The target is an NTF2 fold domain-containing protein from Pedobacter.

Target sequence: MKKTALLSIMSITMLLLTSCQHSTEQKEWDVSQGYVPDSTTAVQIAQILFVRVYGEKVLEKKPFVATLKNGNVWVVEGTLKEQKGGVPHLEMQKSDGKIIYLIHGK

Starting minibinder sequence: SKEEKMKKLILALIILLFKSLKEYKKEKGEPDEEYEKMVKTANEYVTAIKKAIKNNAPLDTIIQIAQELITILMEIAN

The predicted pose of the binder on its target:
Amino acid sequence: MKKTALLSIMSITMLLLTSCQHSTEQKEWDVSQGYVPDSTTAVQIAQILFVRVYGEKVLEKKPFVATLKNGNVWVVEGTLKEQKGGVPHLEMQKSDGKIIYLIHGK
Amino acid sequence: SKEEKMKKLILALIILLFKSLKEYKKEKGEPDEEYEKMVKTANEYVTAIKKAIKNNAPLDTIIQIAQELITILMEIAN
């Protein structure tokens, strides 16, 4: 397989994934799903706070993964690798973005 | 459900792309220390996608991790 064909397939895959998340690019603020409406937003907020509190070194724990507890609390955790130092963990209300707590395992 | 099927489809597509890339690099005789490091990172993302699916993470989370992984795969391909 040629390098250009492989890169093209990867680019097409990226476009397809983006289309699965597509909304209008000029979509107005819609608070009906809360201030933190989706997992992407939850991860972005969590990453800003992780870096602020623990420094850029925390980015070694990527990917950060969001799950929704009881439909109303985002739980965002880093990924444990080679068993070093634990992972960051944040919980945040979906409705208003209130940070419930932020910790880092050892 | 349609969402769960989509998560599994995304994972299957990612695994196929990663396998194809590894075969391409093997045929070109290009593996080196940097390649091995990047492959290790890519494997960690695949594992994270599998875990996220098992833990019932939203489809949006799976897509976001997959997009980050494709960026890594493109870097390996270059």
């Amino acid at each position: 397989m040629k390098k250009t064909a492989l890169l093209s397939i990867m680019s097409i895959t990226m476009l397809l994934l983006t289309s699965c998340q597509h909304s209008t690019e000029q979509k107005e603020w819609d608070v009906s799903q809360g201030y933190v409406p989706d997992s992407t937003t939850a991860v972005q907020i969590a990453q800003i706070l992780f870096v602020r509190v623990y420094g850029e070194k925390v980015l070694e724990k990527k990917p950060f993964v969001a799950t929704l507890k009881n439909g109303n609390v985002w739980v965002v955790e880093g990924t444990l690798k080679e068993q070093k130092g634990g992972v960051p963990h944040l919980e945040m209300q979906k409705s208003d973005g209130k940070i419930i707590y932020l910790i880092h395992g050892k | 459900s349609k969402e769960e099927k989509m998560k599994k489809l995304i994972l299957a597509l990612i695994i196929l792309l990663f396998k194809s890339l590894k075969e391409y690099k093997k045929e070109k005789g290009e593996p080196d220390e940097e390649y091995e490091k990047m492959v290790k990172t890519a494997n960690e993302y695949v594992t994270a996608i599998k875990k996220a699916i098992k833990n019932n993470a939203p489809l949006d989370t799976i897509i976001q991790i997959a997009q980050e992984l494709i960026t890594i795969l493109m870097e390996i391909a270059n």

Every structure and binding outcome here is computed, and none has been measured.

Binder L17, in helix 1, rests against target I9, M10 and T13. Is the L17I variant worth pursuing for binding?

Prediction: Not for binding, which is essentially unchanged. Isoleucine meets the same three residues, so this patch seems to accept either hydrophobic shape. The starting design stays.

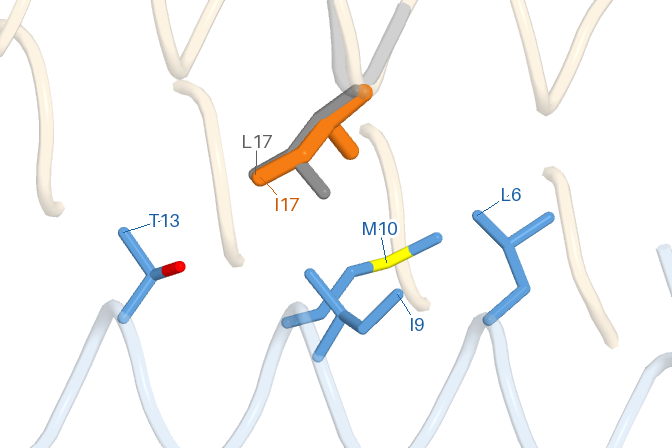
L17I beside target L6, I9, M10 and T13, with the old side chain gray, the new one orange and target residues blue. Each close-up shows one of several predicted models, with close polar atoms joined by dashes; only those that persist from model to model count as bonds in the text.

L17I+E23K pairs that substitution with a charge reversal at binder E23, which has no steady target contact. How would you characterise the effect?

Prediction: Neutral, with binding about the same. Binder I17 keeps the leucine's partners and K23 finds none, which probably explains why its charge matters little.

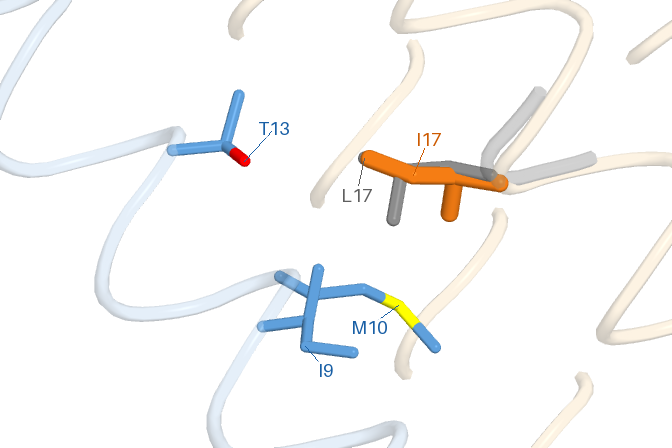
L17I with target I9, M10 and T13.

Binder L21 lies against target L6 and M10, while binder E27 grazes target M1 and binder E68 grazes target K62 and P63. Does L21S+E27S+E68D make the binder stick better?

Prediction: No, binding stays roughly where it was. The shorter side chains weaken or lose those contacts, while binder N78 gains a hydrogen bond to target K3. The losses may be peripheral or compensated. None of these substitutions is kept.

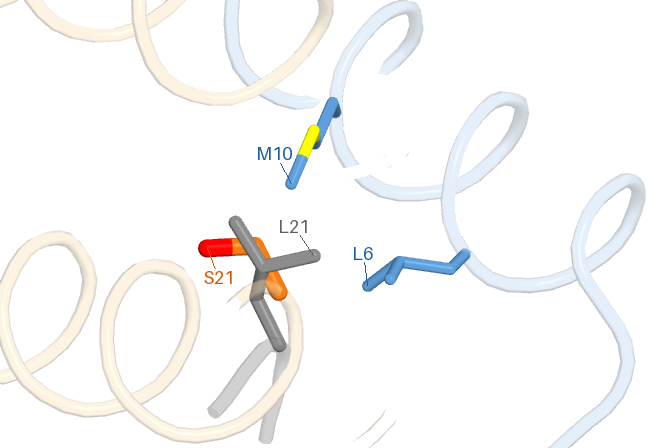
L21S with target L6 and M10.

In helix 3, binder D60 hydrogen-bonds to target S39 and T40 near the like-charged D38. Binder T61 bonds to target S39 and the A66 backbone, and binder M74 touches target L7, M10 and S11. Should D60K+T61I+M74L bind worse than the best design so far?

Prediction: Yes, far worse, and no reliable bound arrangement emerges. Lysine might suit the nearby negative charge, but neither it nor isoleucine can reproduce the original side-chain hydrogen bonds. That is a plausible cause, though M74L may contribute.

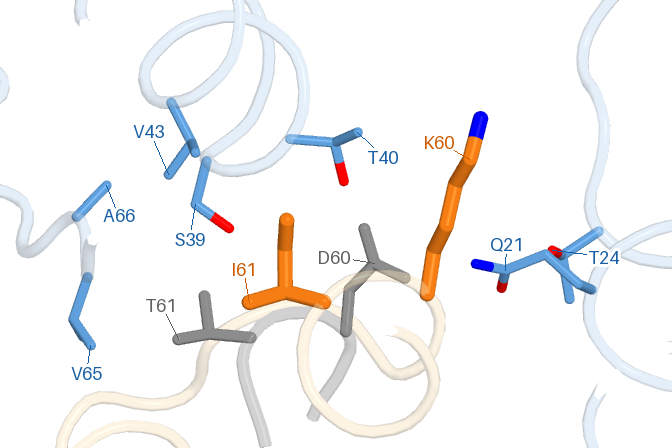
D60K and T61I near target S39, T40 and A66.

Binder I14 has no steady target contact, binder Q64 brushes target Q21, T40 and V43, and binder L73 leans on target M10. Will I14V+Q64L+L73Q let the binder engage more strongly?

Prediction: Yes, more strongly. Binder L64 settles against target V43, binder Q73 still meets target M10, and V14 remains without a partner. Pairing leucine with a hydrophobic valine is an appealing explanation, but no substitution is tested alone. All three carry forward into the new best design so far.

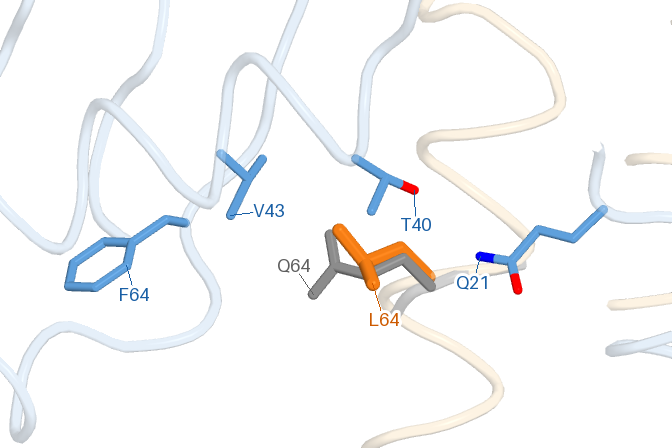
Q64L among target Q21, T40, V43 and F64.

Binder L17 sits on target I9, M10 and T13, and binder A57, in the loop before helix 3, skims target A66 and T67. Is L17I+A57I harmful or helpful?

Prediction: Very harmful, apparently, leaving no dependable model of the complex. Since L17I was tolerated earlier, suspicion falls on A57I, whose branched side chain may crowd the loop against the target's strand.

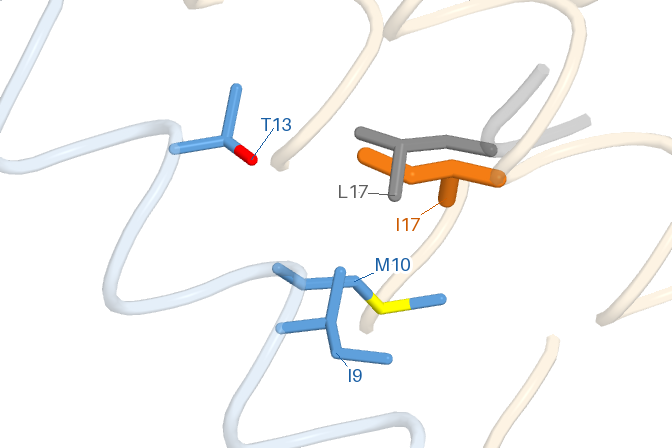
L17I next to target I9, M10 and T13.

Binder E44, in helix 2, forms a salt bridge with target K81. Binder Q67 lies on target M14 and L17 and hydrogen-bonds to T18 and Q21. Is E44W+Q67V worth pursuing?

Prediction: Not for binding, which hardly moves. Binder W44 still touches target K81, and binder V67 retains target M14 and L17. The salt bridge and hydrogen bonds disappear, so nonpolar contact may be enough here. The pair is not kept.

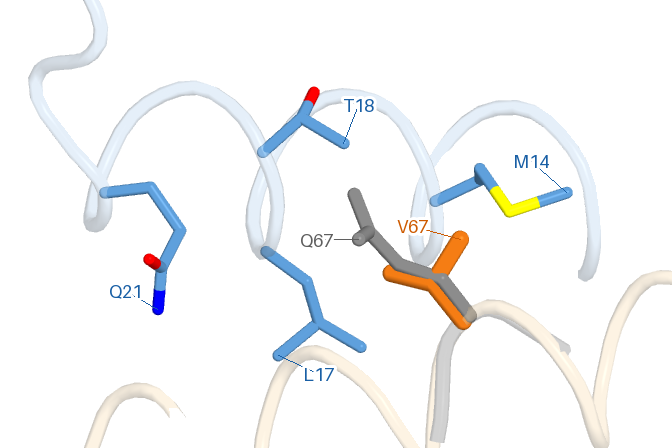
Q67V with target M14, L17, T18 and Q21.

Binder A48 touches target P63, binder D60 sits near target D38, and binder T61 hydrogen-bonds to target S39 and the A66 backbone. What does A48I+D60E+T61I do to binding?

Prediction: It is strongly unfavourable, and the binder has no convincing placement. Replacing D60 and T61 again accompanies a large loss, even with the negative charge preserved. The threonine hydroxyl may be important, although extra bulk at 48 or 60 could also be responsible.

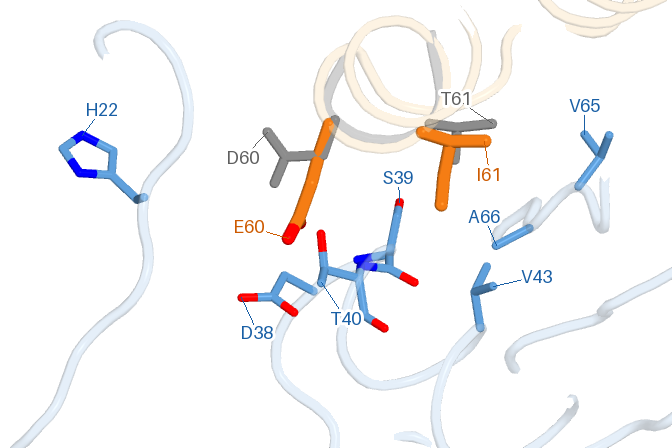
T61I and D60E, laid onto the earlier design's pose, near target D38, S39, T40 and A66.

Binder A57 lightly touches target A66 and T67, while binder I65 rests on target P63 and V65. Does A57F+I65S improve the binder's grip?

Prediction: No, it makes binding much worse, with no trustworthy docking. Phenylalanine may overcrowd the loop, and serine takes hydrophobic surface away from the target's proline and valine. Either could account for the loss.

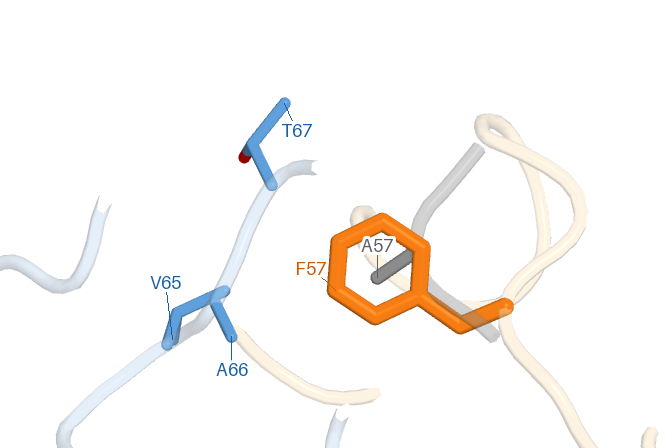
A57F beside target V65, A66 and T67.

I65V removes a single carbon from the binder side chain that meets target P63 and V65. Should it bind worse than the best design so far?

Prediction: No, it should bind better. The valine keeps target P63 but gives up target V65, and binder M74 shifts from target S11 to L7. Perhaps a smaller, still hydrophobic residue lets helix 3 seat more comfortably. I65V joins the best design so far.

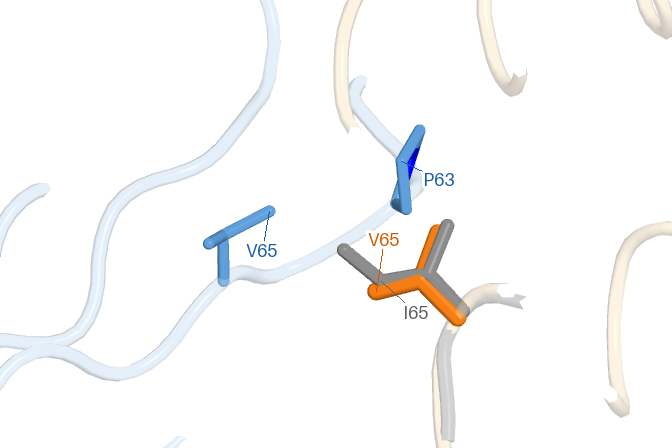
I65V with target P63 and V65.

Binder K8 has no steady partner on the target, and binder L17 now touches target M10 and T13. Will K8Y+L17I give stronger engagement?

Prediction: No, about as strong. Binder Y8 makes no lasting contact and I17 keeps both partners. Gains elsewhere, including binder S20 and E27 reaching target M1, come with losses such as binder M74 leaving target L7. Neither substitution is retained.

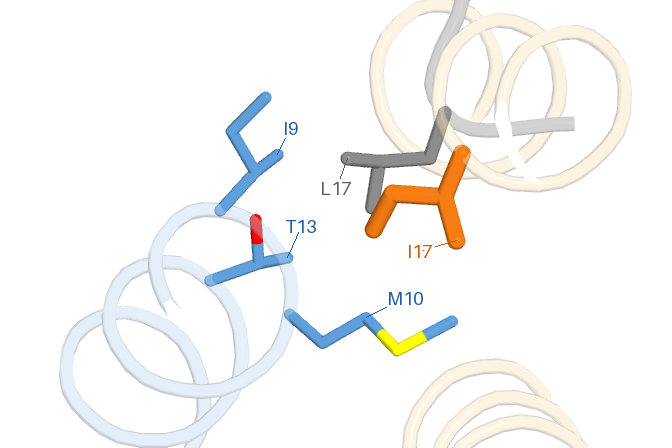
L17I alongside target I9, M10 and T13.

Neither binder F18 in helix 1 nor binder N43 in helix 2 steadily touches the target. Is F18L+N43Q harmful or helpful?

Prediction: Helpful, apparently, although neither new residue makes steady contact. Binder M6, S20 and Y24 gain target C20, M1 and K2 respectively, while binder L17, L21 and Y45 each lose a partner. The effect may be indirect, through the way the binder's helices fit together. Both substitutions enter the best design so far.

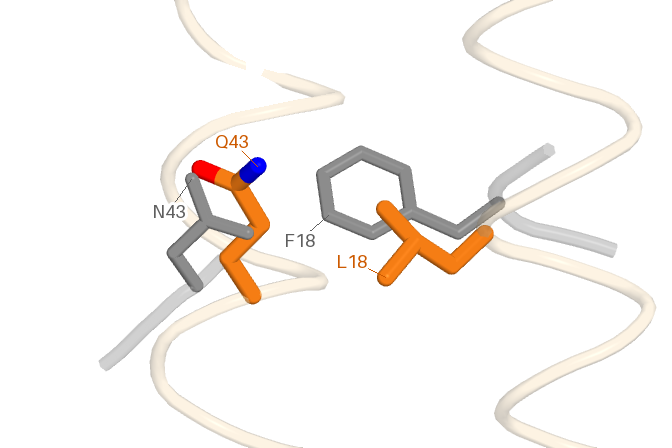
F18L and N43Q, with no target residue close enough to be drawn.

Binder E44 pairs with target K81, binder A66 touches target L17, and binder I70 lies across target M10, T13 and M14. Is E44Y+A66Y+I70Y worth pursuing?

Prediction: No, it binds far worse. Binder Y44 loses the salt bridge, but Y66 spreads over target M10, T13, M14 and L17, bonding to the M10 backbone, and binder Y70 hydrogen-bonds to target S11. Meanwhile binder S20 loses target M1, and binder Y24 loses target K3 and L6. The rings on helix 3 may push the target's helix away from binder helix 1, so added local contact need not help.

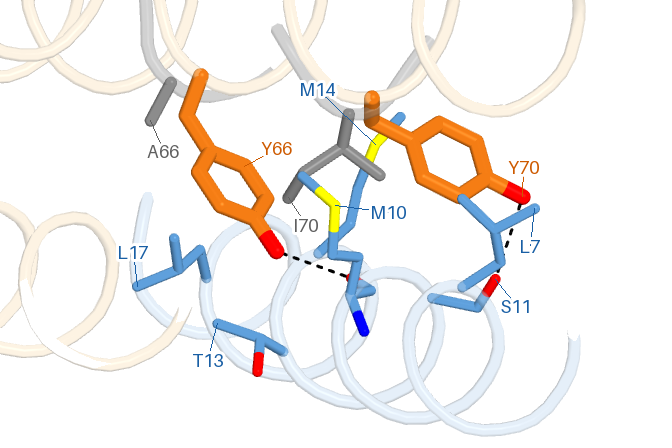
I70Y and A66Y against target M10, S11, T13, M14 and L17.

Binder A48 meets target P63, binder I63 nestles against target L17, C20 and Q21, and binder E68 now forms a salt bridge with target K62. How does A48G+I63M+E68F affect binding?

Prediction: Binding suffers greatly, and the complex cannot be placed with confidence. Glycine can destabilise a helix, methionine reshapes a hydrophobic contact, and phenylalanine cannot form a salt bridge. Their separate effects are unknown.

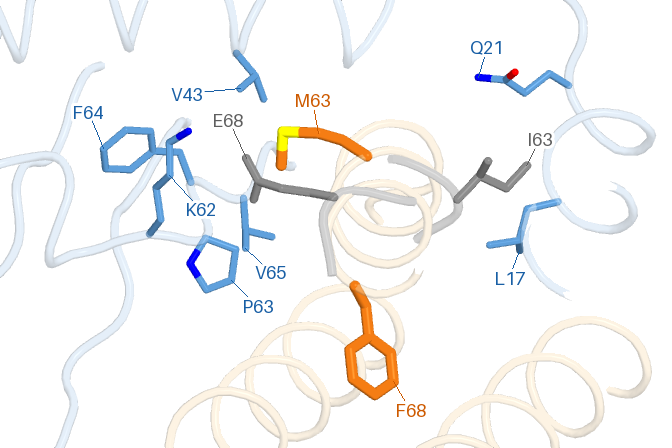
I63M and E68F, laid onto the earlier design's pose, near target L17, Q21, K62 and P63.

Binder M38, in helix 2, only just reaches target M10. Does M38W make the binder stick better?

Prediction: No, it makes binding much worse. Tryptophan finds no steady partner, and the binder's hold on target M1, K2 and C20 loosens, although binder L17 and L21 regain contacts. The large ring may disturb how the binder's helices pack.

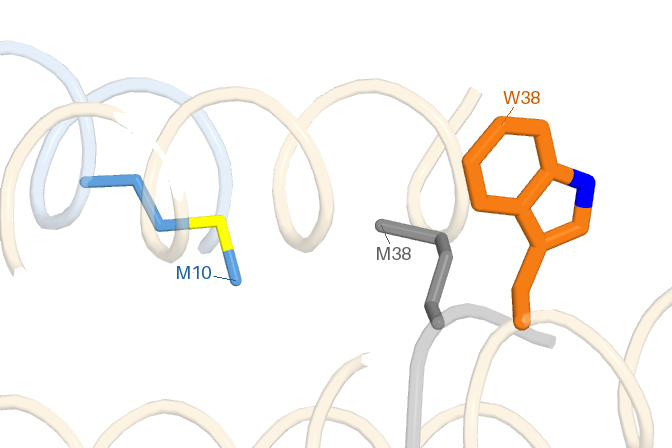
M38W near target M10.

Binder L21 touches target L6, binder E27 hydrogen-bonds to the target M1 backbone, and binder A57 skirts target A66 and T67. Should L21M+E27D+A57I bind worse than the best design so far?

Prediction: Yes, far worse, with no credible bound structure. Positions 21 and 27 tolerated changes in an earlier design, whereas every enlargement of A57 has accompanied this outcome. Crowding at the loop is the likeliest reading, though A57 is never changed alone.

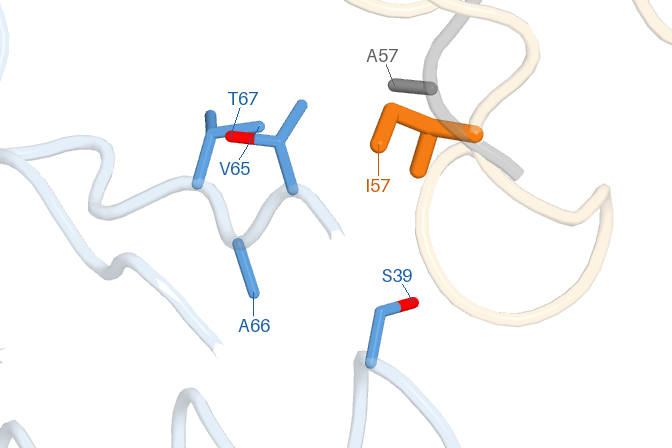
A57I near target S39, V65, A66 and T67.

Binder Y45, in helix 2, lies against target P63. Will Y45F, which removes only its hydroxyl, let the binder engage more strongly?

Prediction: No, less strongly. The ring still meets target P63, and binder E68 and M74 even add contact with target K62 and S11. The hydroxyl seems useful, but the contacts do not show why.

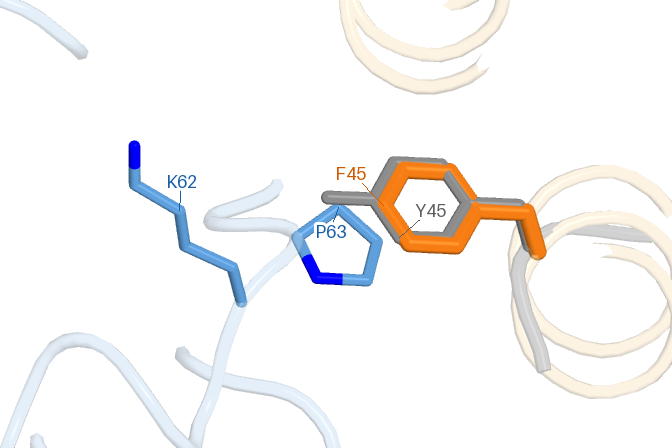
Y45F with target K62 and P63.

Binder K51, also in helix 2, has only a glancing contact with target E77. Is K51V harmful or helpful?

Prediction: Very harmful, apparently. Valine has no steady partner, and helix 1 exchanges contacts, losing those from binder M6, S20 and Y24 to target C20, M1 and K2. Lost attraction to the glutamate could matter, as could valine's weaker preference for helices.

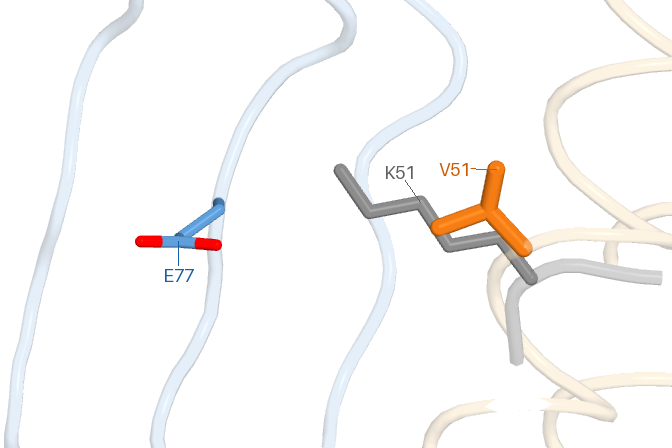
K51V near target E77.

Binder K40 has no steady target contact in the best design so far, while binder I70 spans target M10, T13 and M14. Is K40E+I70T worth pursuing?

Prediction: No, it binds far worse. Binder E40 remains unpaired, T70 reaches only target M14, and several helix 1 contacts fall away. A smaller, polar residue probably covers this largely hydrophobic patch poorly, though the charge reversal cannot be excluded.

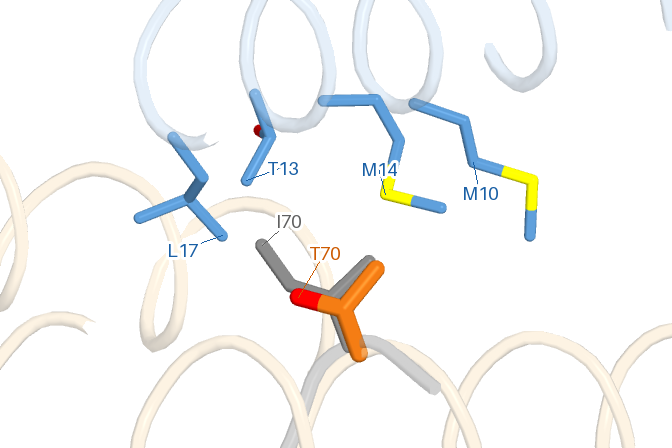
I70T with target M10, T13, M14 and L17.

The best design overall carries I14V+F18L+N43Q+Q64L+I65V+L73Q. It has a confidently modelled interface and is predicted to bind far better than the start.

Final sequence: SKEEKMKKLILALVILLLKSLKEYKKEKGEPDEEYEKMVKTAQEYVTAIKKAIKNNAPLDTIILVAQELITIQMEIAN

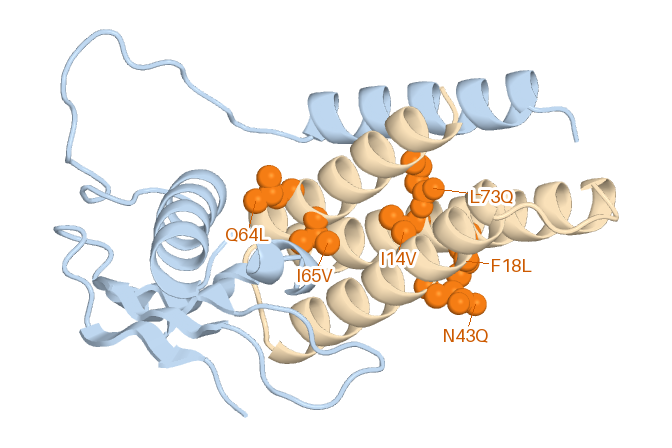
The final complex, with the target pale blue, the binder pale orange and side chains that differ from the start as orange spheres.

So what does this target want? The predictions favor hydrophobic cover for its N-terminal helix, especially target L6, M10, M14 and L17. The binder supplies this through I10, L17, L21 and Y24 in helix 1, and I63, A66, I70 and M74 in helix 3. Leucine or isoleucine serves at binder 17, and glutamine or valine at 67. Against target P63, the models prefer binder V65 and Y45, with A48 alongside, while binder L64 covers target V43.

The favored designs also keep binder D60 and T61 for hydrogen bonds around target S39 and the A66 backbone, and binder K51 near target E77. Salt bridges from binder E44 and E68 to target K81 and K62 appear less essential. Binder L18 and Q43 seem to help as a pair without steadily touching the target.

The predictions argue against tryptophan at binder 38, phenylalanine at 45 and valine at 51. On evidence from combined substitutions only, they also discourage enlarging A57, replacing the D60 and T61 pair, placing tyrosines at 66 and 70, and using small polar residues at 65 or 70.